Interviewer: What is the target, and where does the binder sit?

Designer: The target is a bacterial PemK/MazF family toxin from a type II toxin-antitoxin system. The binder, a helical miniprotein of 82 residues, sits against a patch of strands and loops rich in arginine and lysine.

Interviewer: Here is the target sequence: MICEAWDVVAVPFPFSDRPGAKRRPALVLSRKPFNAAGHAVMAMITTKAAPPWPGDHALQNVGAAGLRVPCLVRLKLFTLDGRLLQKRLGRLSAPDRSEVTAALRTHLAL

And the starting binder: SREREELVERYLEEIIEILREGVDEDDEEKAEEVESEVRSLIRQGRFKEARRVFKEKAGKFVFDSKAYDKAMRLLDKLIRQQ

What kind of evidence are we discussing?

Designer: The structures and all changes in binding are computed, with no measurement to confirm them. Each trial alters the best design so far, the template, and is compared with it.

Interviewer: How does D24P+S65A fare?

Designer: The binder's loop residue Asp24 forms a salt bridge with target Arg24, while its Ser65, in helix 4, hydrogen bonds backbone to backbone with target Gly66. Predicted affinity is about unchanged, so the template stays. Proline trades the bridge for contact with target Thr47, and alanine keeps the backbone bond.

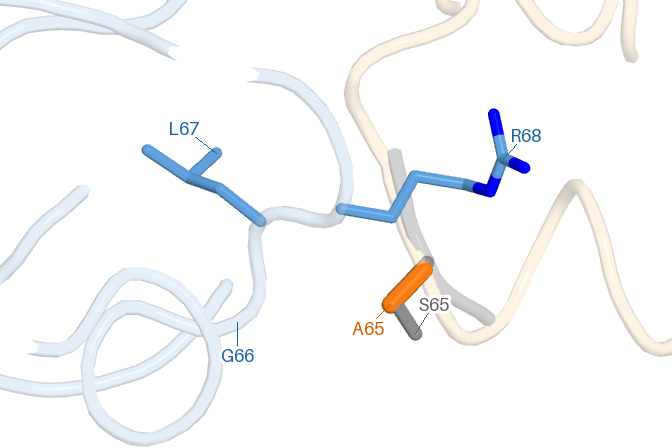
S65A near target Gly66, Leu67 and Arg68, with the old side chain gray, the new one orange and target residues blue. Here and below, any dashes link polar atoms that lie close in one sampled model; the discussion ignores those that don't recur across predictions.

Interviewer: What about E21V+D26Q?

Designer: Binder Glu21, in helix 1, pairs with target Arg23, and binder Asp26, in helix 2, rests against target Lys48. The pair is computed to be neutral and is not kept. Valine touches Arg23 without the salt bridge, while glutamine adds hydrogen bonds to target Thr47, possibly offsetting that loss.

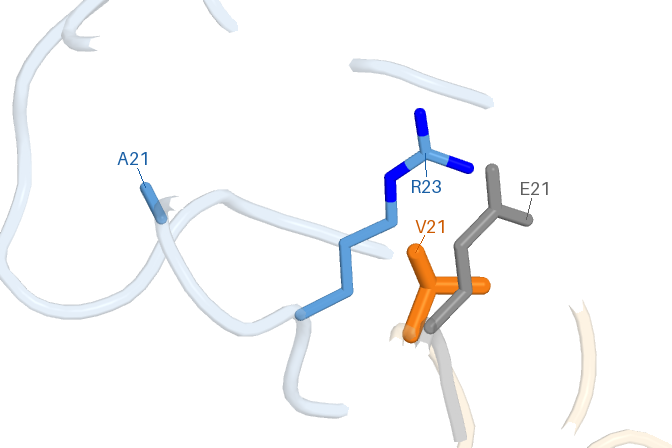
E21V beside target Ala21 and Arg23.

Interviewer: And F63W?

Designer: The binder's loop residue Phe63 lies against target Arg23, Arg24, Pro25, Leu67 and Leu89, and bonds through its backbone to target Arg68. Predicted affinity increases, and this becomes the template. Tryptophan has the same partners, so its larger ring probably fills the space between them better.

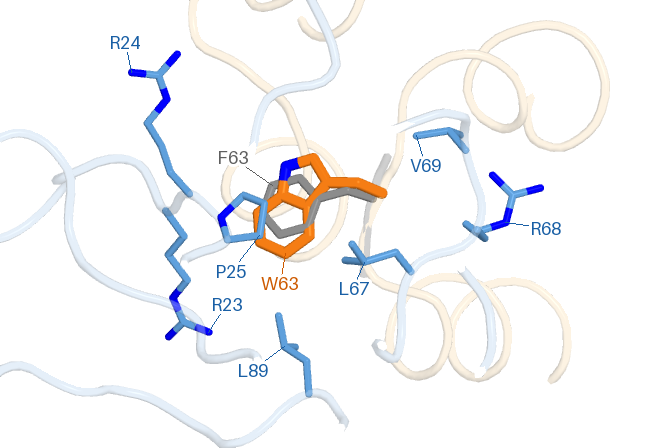
F63W among target Arg23, Arg24, Pro25, Leu67, Arg68 and Leu89.

Interviewer: What does E25A+D64E do?

Designer: Binder Glu25 grazes target Phe13, and the binder's loop residue Asp64 forms a salt bridge with target Lys87. Predicted affinity holds level, and the template stands. Glu64 preserves the bridge and reaches target Leu89, which binder Trp63 stops touching, while alanine brushes target Arg24. Either acid seems acceptable at position 64.

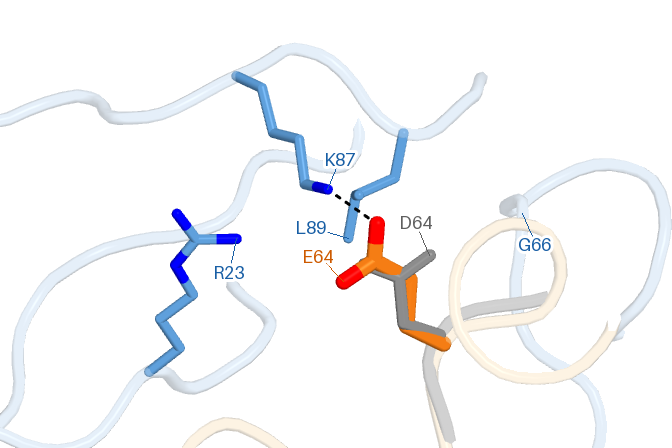
D64E near target Arg23, Gly66, Lys87 and Leu89.

Interviewer: What happens with G22Y?

Designer: Binder Gly22, in a loop, has no consistent partner on the target. The substitution is computed to be neutral and is set aside. Tyrosine lies against target Arg23 and Lys87 and hydrogen bonds to both, so added contacts alone don't predict the outcome.

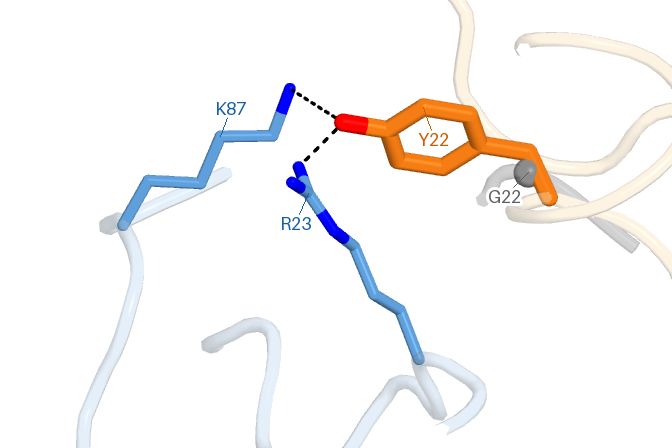
G22Y with target Arg23 and Lys87.

Interviewer: And D64G?

Designer: This replaces the binder's acid paired with target Lys87. Predicted affinity decreases sharply. Glycine only skims target Gly66 and Arg68. The lost salt bridge is a likely cause, perhaps along with a floppier loop.

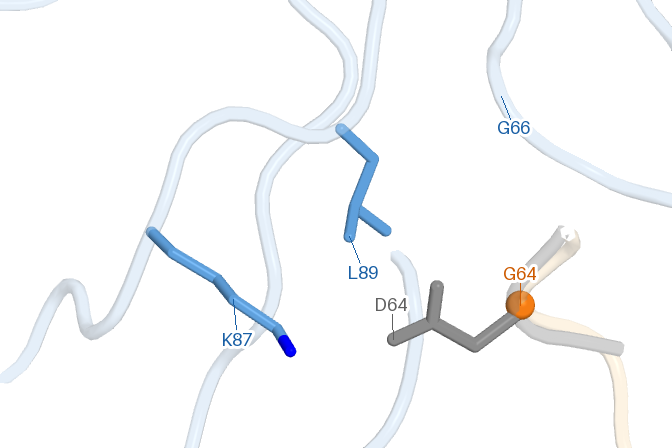
D64G near target Gly66, Lys87 and Leu89.

Interviewer: How about Y68Q?

Designer: Binder Tyr68, in helix 4, leans on target Arg68. The variant is a much poorer predicted binder. The glutamine cannot be placed reliably, but a plausible cause is the loss of a flat ring for the arginine to lie against.

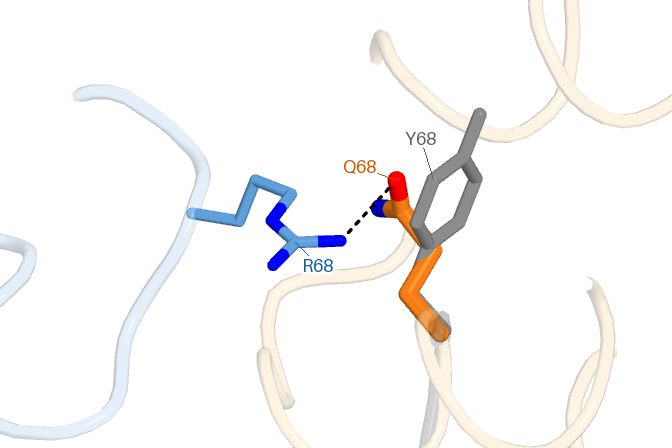
Y68Q beside target Arg68.

Interviewer: What does G59K do?

Designer: Binder Gly59, in helix 3, hydrogen bonds through its backbone to target Arg68. The substitution is computed to be strongly unfavorable. That bond survives, so the contacts don't explain it. Lysine may crowd the spot or repel the arginine.

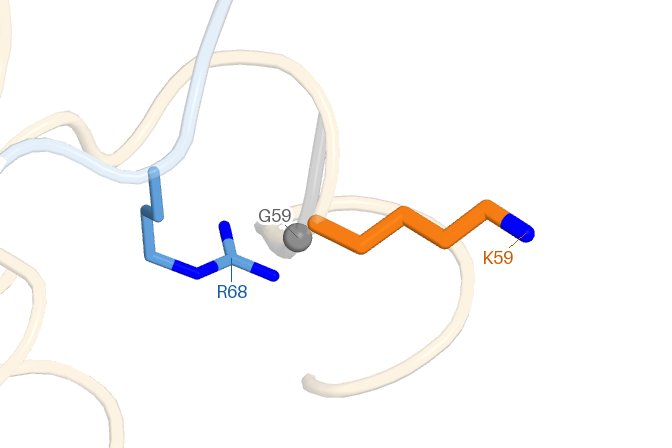
G59K beside target Arg68.

Interviewer: And E25D+K60L?

Designer: Binder Glu25 and Lys60 make glancing contact with target Phe13 and Val69, respectively. Predicted affinity scarcely moves, and the template still carries only F63W. Aspartate gains a salt bridge with target Arg24, while leucine stays marginal. Both positions may be too peripheral to matter much.

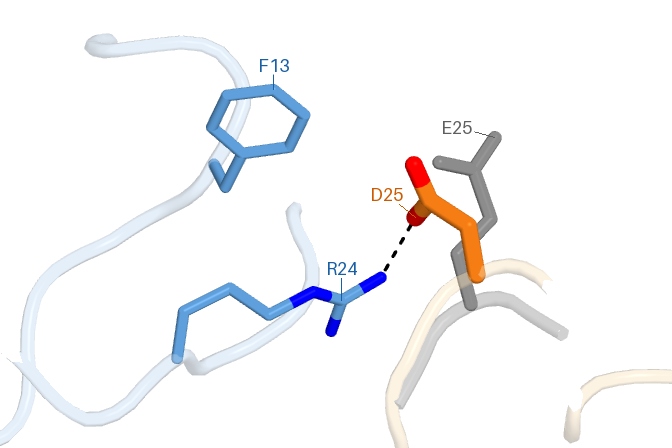
E25D with target Phe13 and Arg24.

Interviewer: What about E21Q+G22Y?

Designer: Binder Glu21 has its salt bridge to target Arg23, and binder Gly22 has no regular contact. This is a better predicted binder and becomes the template. Glutamine hydrogen bonds with Arg23, including backbone to backbone, and tyrosine again engages target Arg23 and Lys87. The backbone of binder Arg20 also bonds to target Lys22. Since G22Y alone is neutral, E21Q appears to help in its company, perhaps by letting the backbone settle against the target strand.

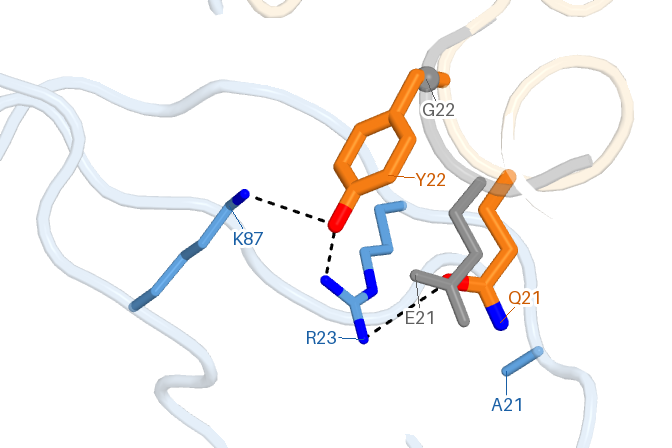
E21Q+G22Y near target Ala21, Arg23 and Lys87.

Interviewer: How does G59R+W63D fare?

Designer: Both binder residues bond through their backbones to target Arg68, and Trp63 also covers target Arg23, Arg24 and Pro25. Predicted affinity decreases greatly, and neither new residue has a dependable modelled position. Losing the ring and putting a long, positive side chain at 59 could each hurt, but this trial can't separate them.

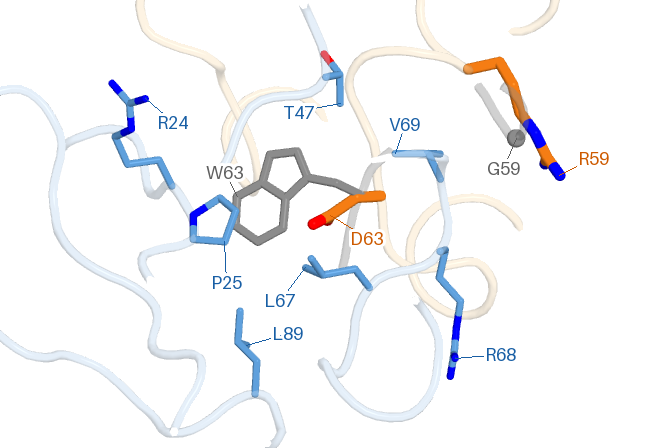
G59R+W63D with target Arg24, Pro25, Leu67, Arg68 and Leu89.

Interviewer: And D24A?

Designer: In this template, binder Asp24 pairs with target Arg24 and hydrogen bonds to target Thr46 and Thr47. The substitution is computed to be unfavorable. Alanine merely touches Thr46, suggesting that the polar network matters. The earlier proline may be tolerated because the starting design lacks those threonine bonds.

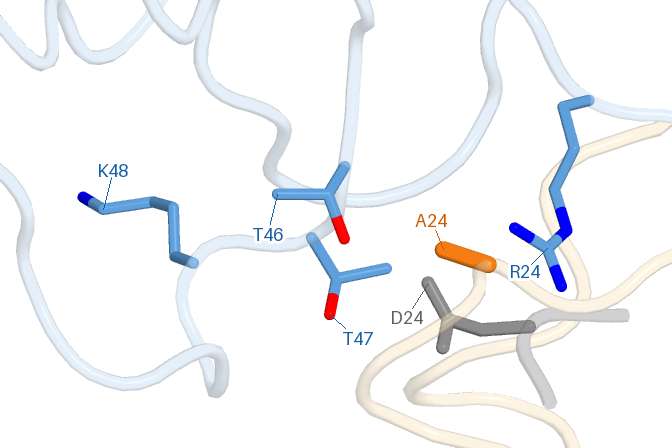
D24A near target Arg24, Thr46, Thr47 and Lys48.

Interviewer: What comes of R20Q+S65N?

Designer: Binder Arg20 has its backbone bond to target Lys22, and binder Ser65 bonds to target Gly66 while nestling against it and Leu67. Predicted affinity decreases. The backbone bonds persist, but asparagine rests on target Arg68 instead. A small residue may fit position 65 better, though either substitution could be responsible.

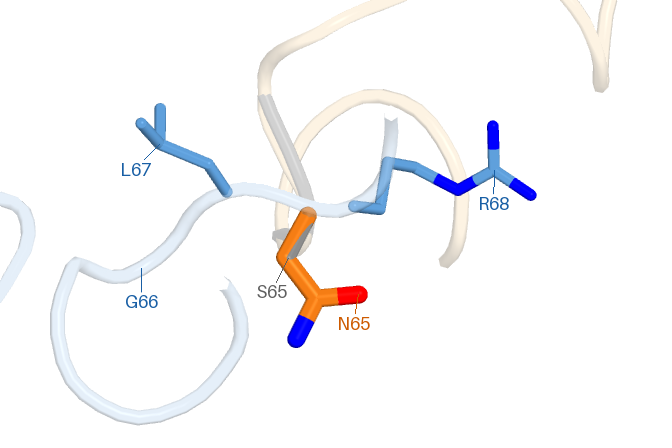
S65N with target Gly66, Leu67 and Arg68.

Interviewer: What about V23T?

Designer: The binder's loop residue Val23 lightly touches target Arg23. The change is computed to be neutral, leaving the template as it is. Threonine hydrogen bonds to target Lys22, but binder Glu28 loses its salt bridge to that lysine, which looks like an even exchange.

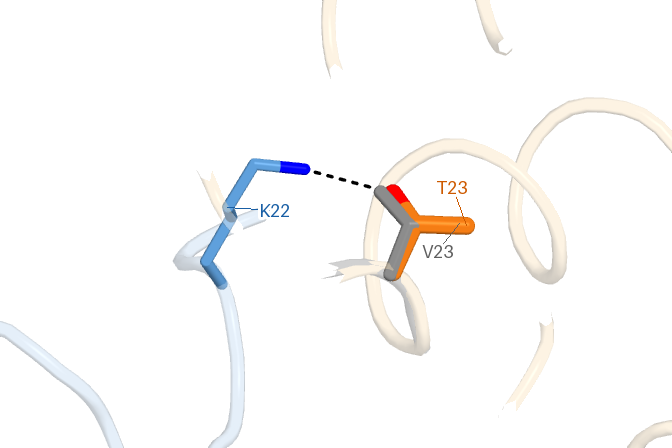
V23T beside target Lys22.

Interviewer: And Q21A+D24E?

Designer: Binder Gln21 bonds with target Arg23, and binder Asp24 with target Arg24, Thr46 and Thr47. The pair is computed to be favorable and joins the template. Alanine retains just the backbone bond. Glutamate keeps the polar network, lies against both threonines and reaches the backbone of Thr47. Its extra length is a plausible reason, although neither substitution is tested alone.

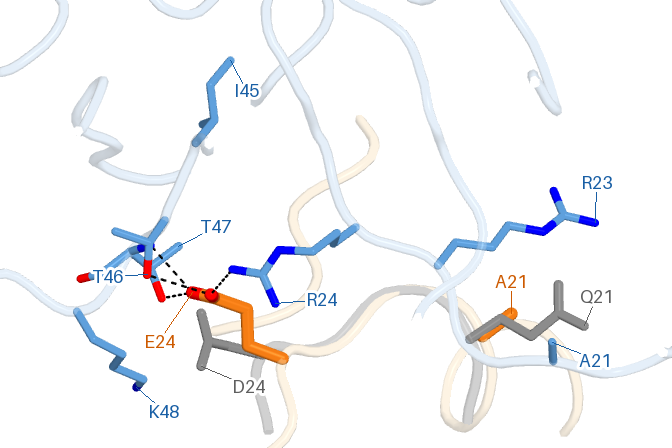
Q21A+D24E among target Arg23, Arg24, Thr46 and Thr47.

Interviewer: How does D27N+D64K do?

Designer: Binder Asp27, in helix 2, and Asp64 form salt bridges with target Lys48 and Lys87, respectively. The result is a poorer predicted binder. Both bridges vanish: asparagine finds no lasting partner, and the new lysine lies on target Leu89. Removing acids from a binder facing such a positive surface probably accounts for it.

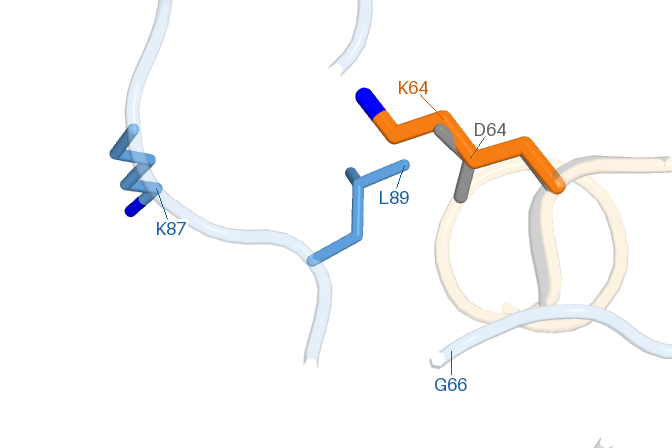
D64K near target Gly66, Lys87 and Leu89.

Interviewer: What about E24D+V62F?

Designer: Binder Glu24 holds target Arg24, Thr46 and Thr47, and the binder's loop residue Val62 bonds through its backbone to target Arg68. Predicted affinity decreases steeply. Aspartate keeps only the salt bridge, phenylalanine keeps the backbone bond, and binder Lys30 comes near the like-charged target Lys48. Aspartate serves in earlier templates, so the bulky ring may share the blame.

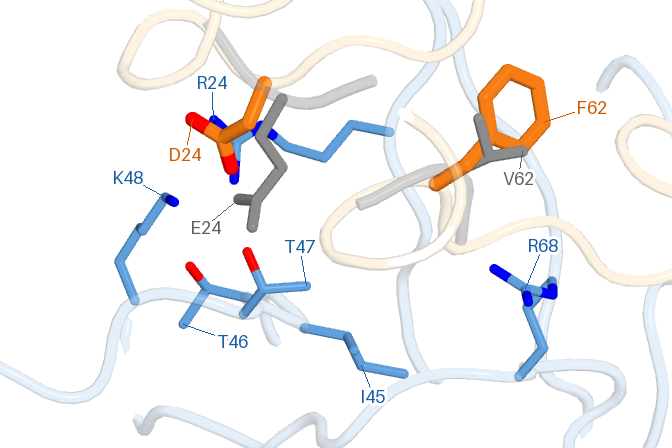
E24D+V62F with target Arg24, Thr46, Thr47, Lys48 and Arg68.

Interviewer: And R20K?

Designer: Binder Arg20, in helix 1, now only grazes target Lys22. Predicted affinity is essentially the same, so the template stays. Lysine makes a backbone bond to Lys22, and swapping one long, positive side chain for another probably changes little else.

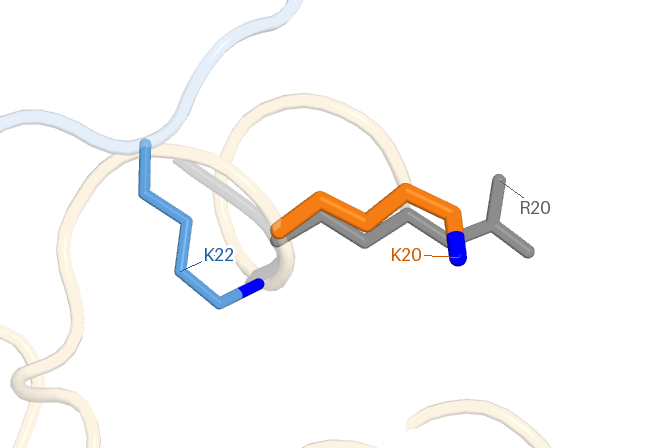
R20K beside target Lys22.

Interviewer: Which design comes out best?

Designer: The one carrying E21A+G22Y+D24E+F63W. It is a far better predicted binder than the start, with a confidently modelled interface. Its sequence is: SREREELVERYLEEIIEILRAYVEEDDEEKAEEVESEVRSLIRQGRFKEARRVFKEKAGKFVWDSKAYDKAMRLLDKLIRQQ

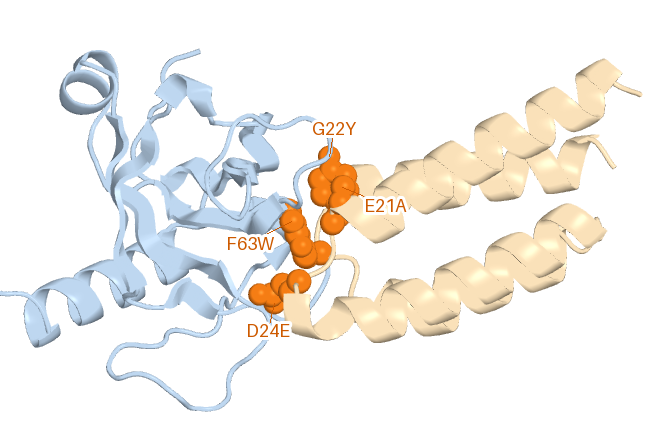
The whole final complex, with the target pale blue, the binder pale orange and side chains that differ from the start as orange spheres.

Interviewer: So what does this target want from a binder?

Designer: The predictions favor aromatic rings and well-placed acids. They prefer tryptophan at binder position 63, against target Arg23, Arg24, Pro25 and Leu89, and tyrosine at 68, against target Arg68. Tyrosine at 22 suits target Arg23 and Lys87, with a predicted gain only alongside an uncharged residue at 21 that bonds to the target backbone.

Among the acids, they favor glutamate at binder position 24, reaching target Arg24, Thr46 and Thr47, and either acid at 64 for target Lys87. Binder Asp27 may help at target Lys48.

They argue for keeping glycine at binder position 59 and against stripping away those rings or acids. Larger residues at 62 and 65 also look risky, though that evidence comes only from paired substitutions.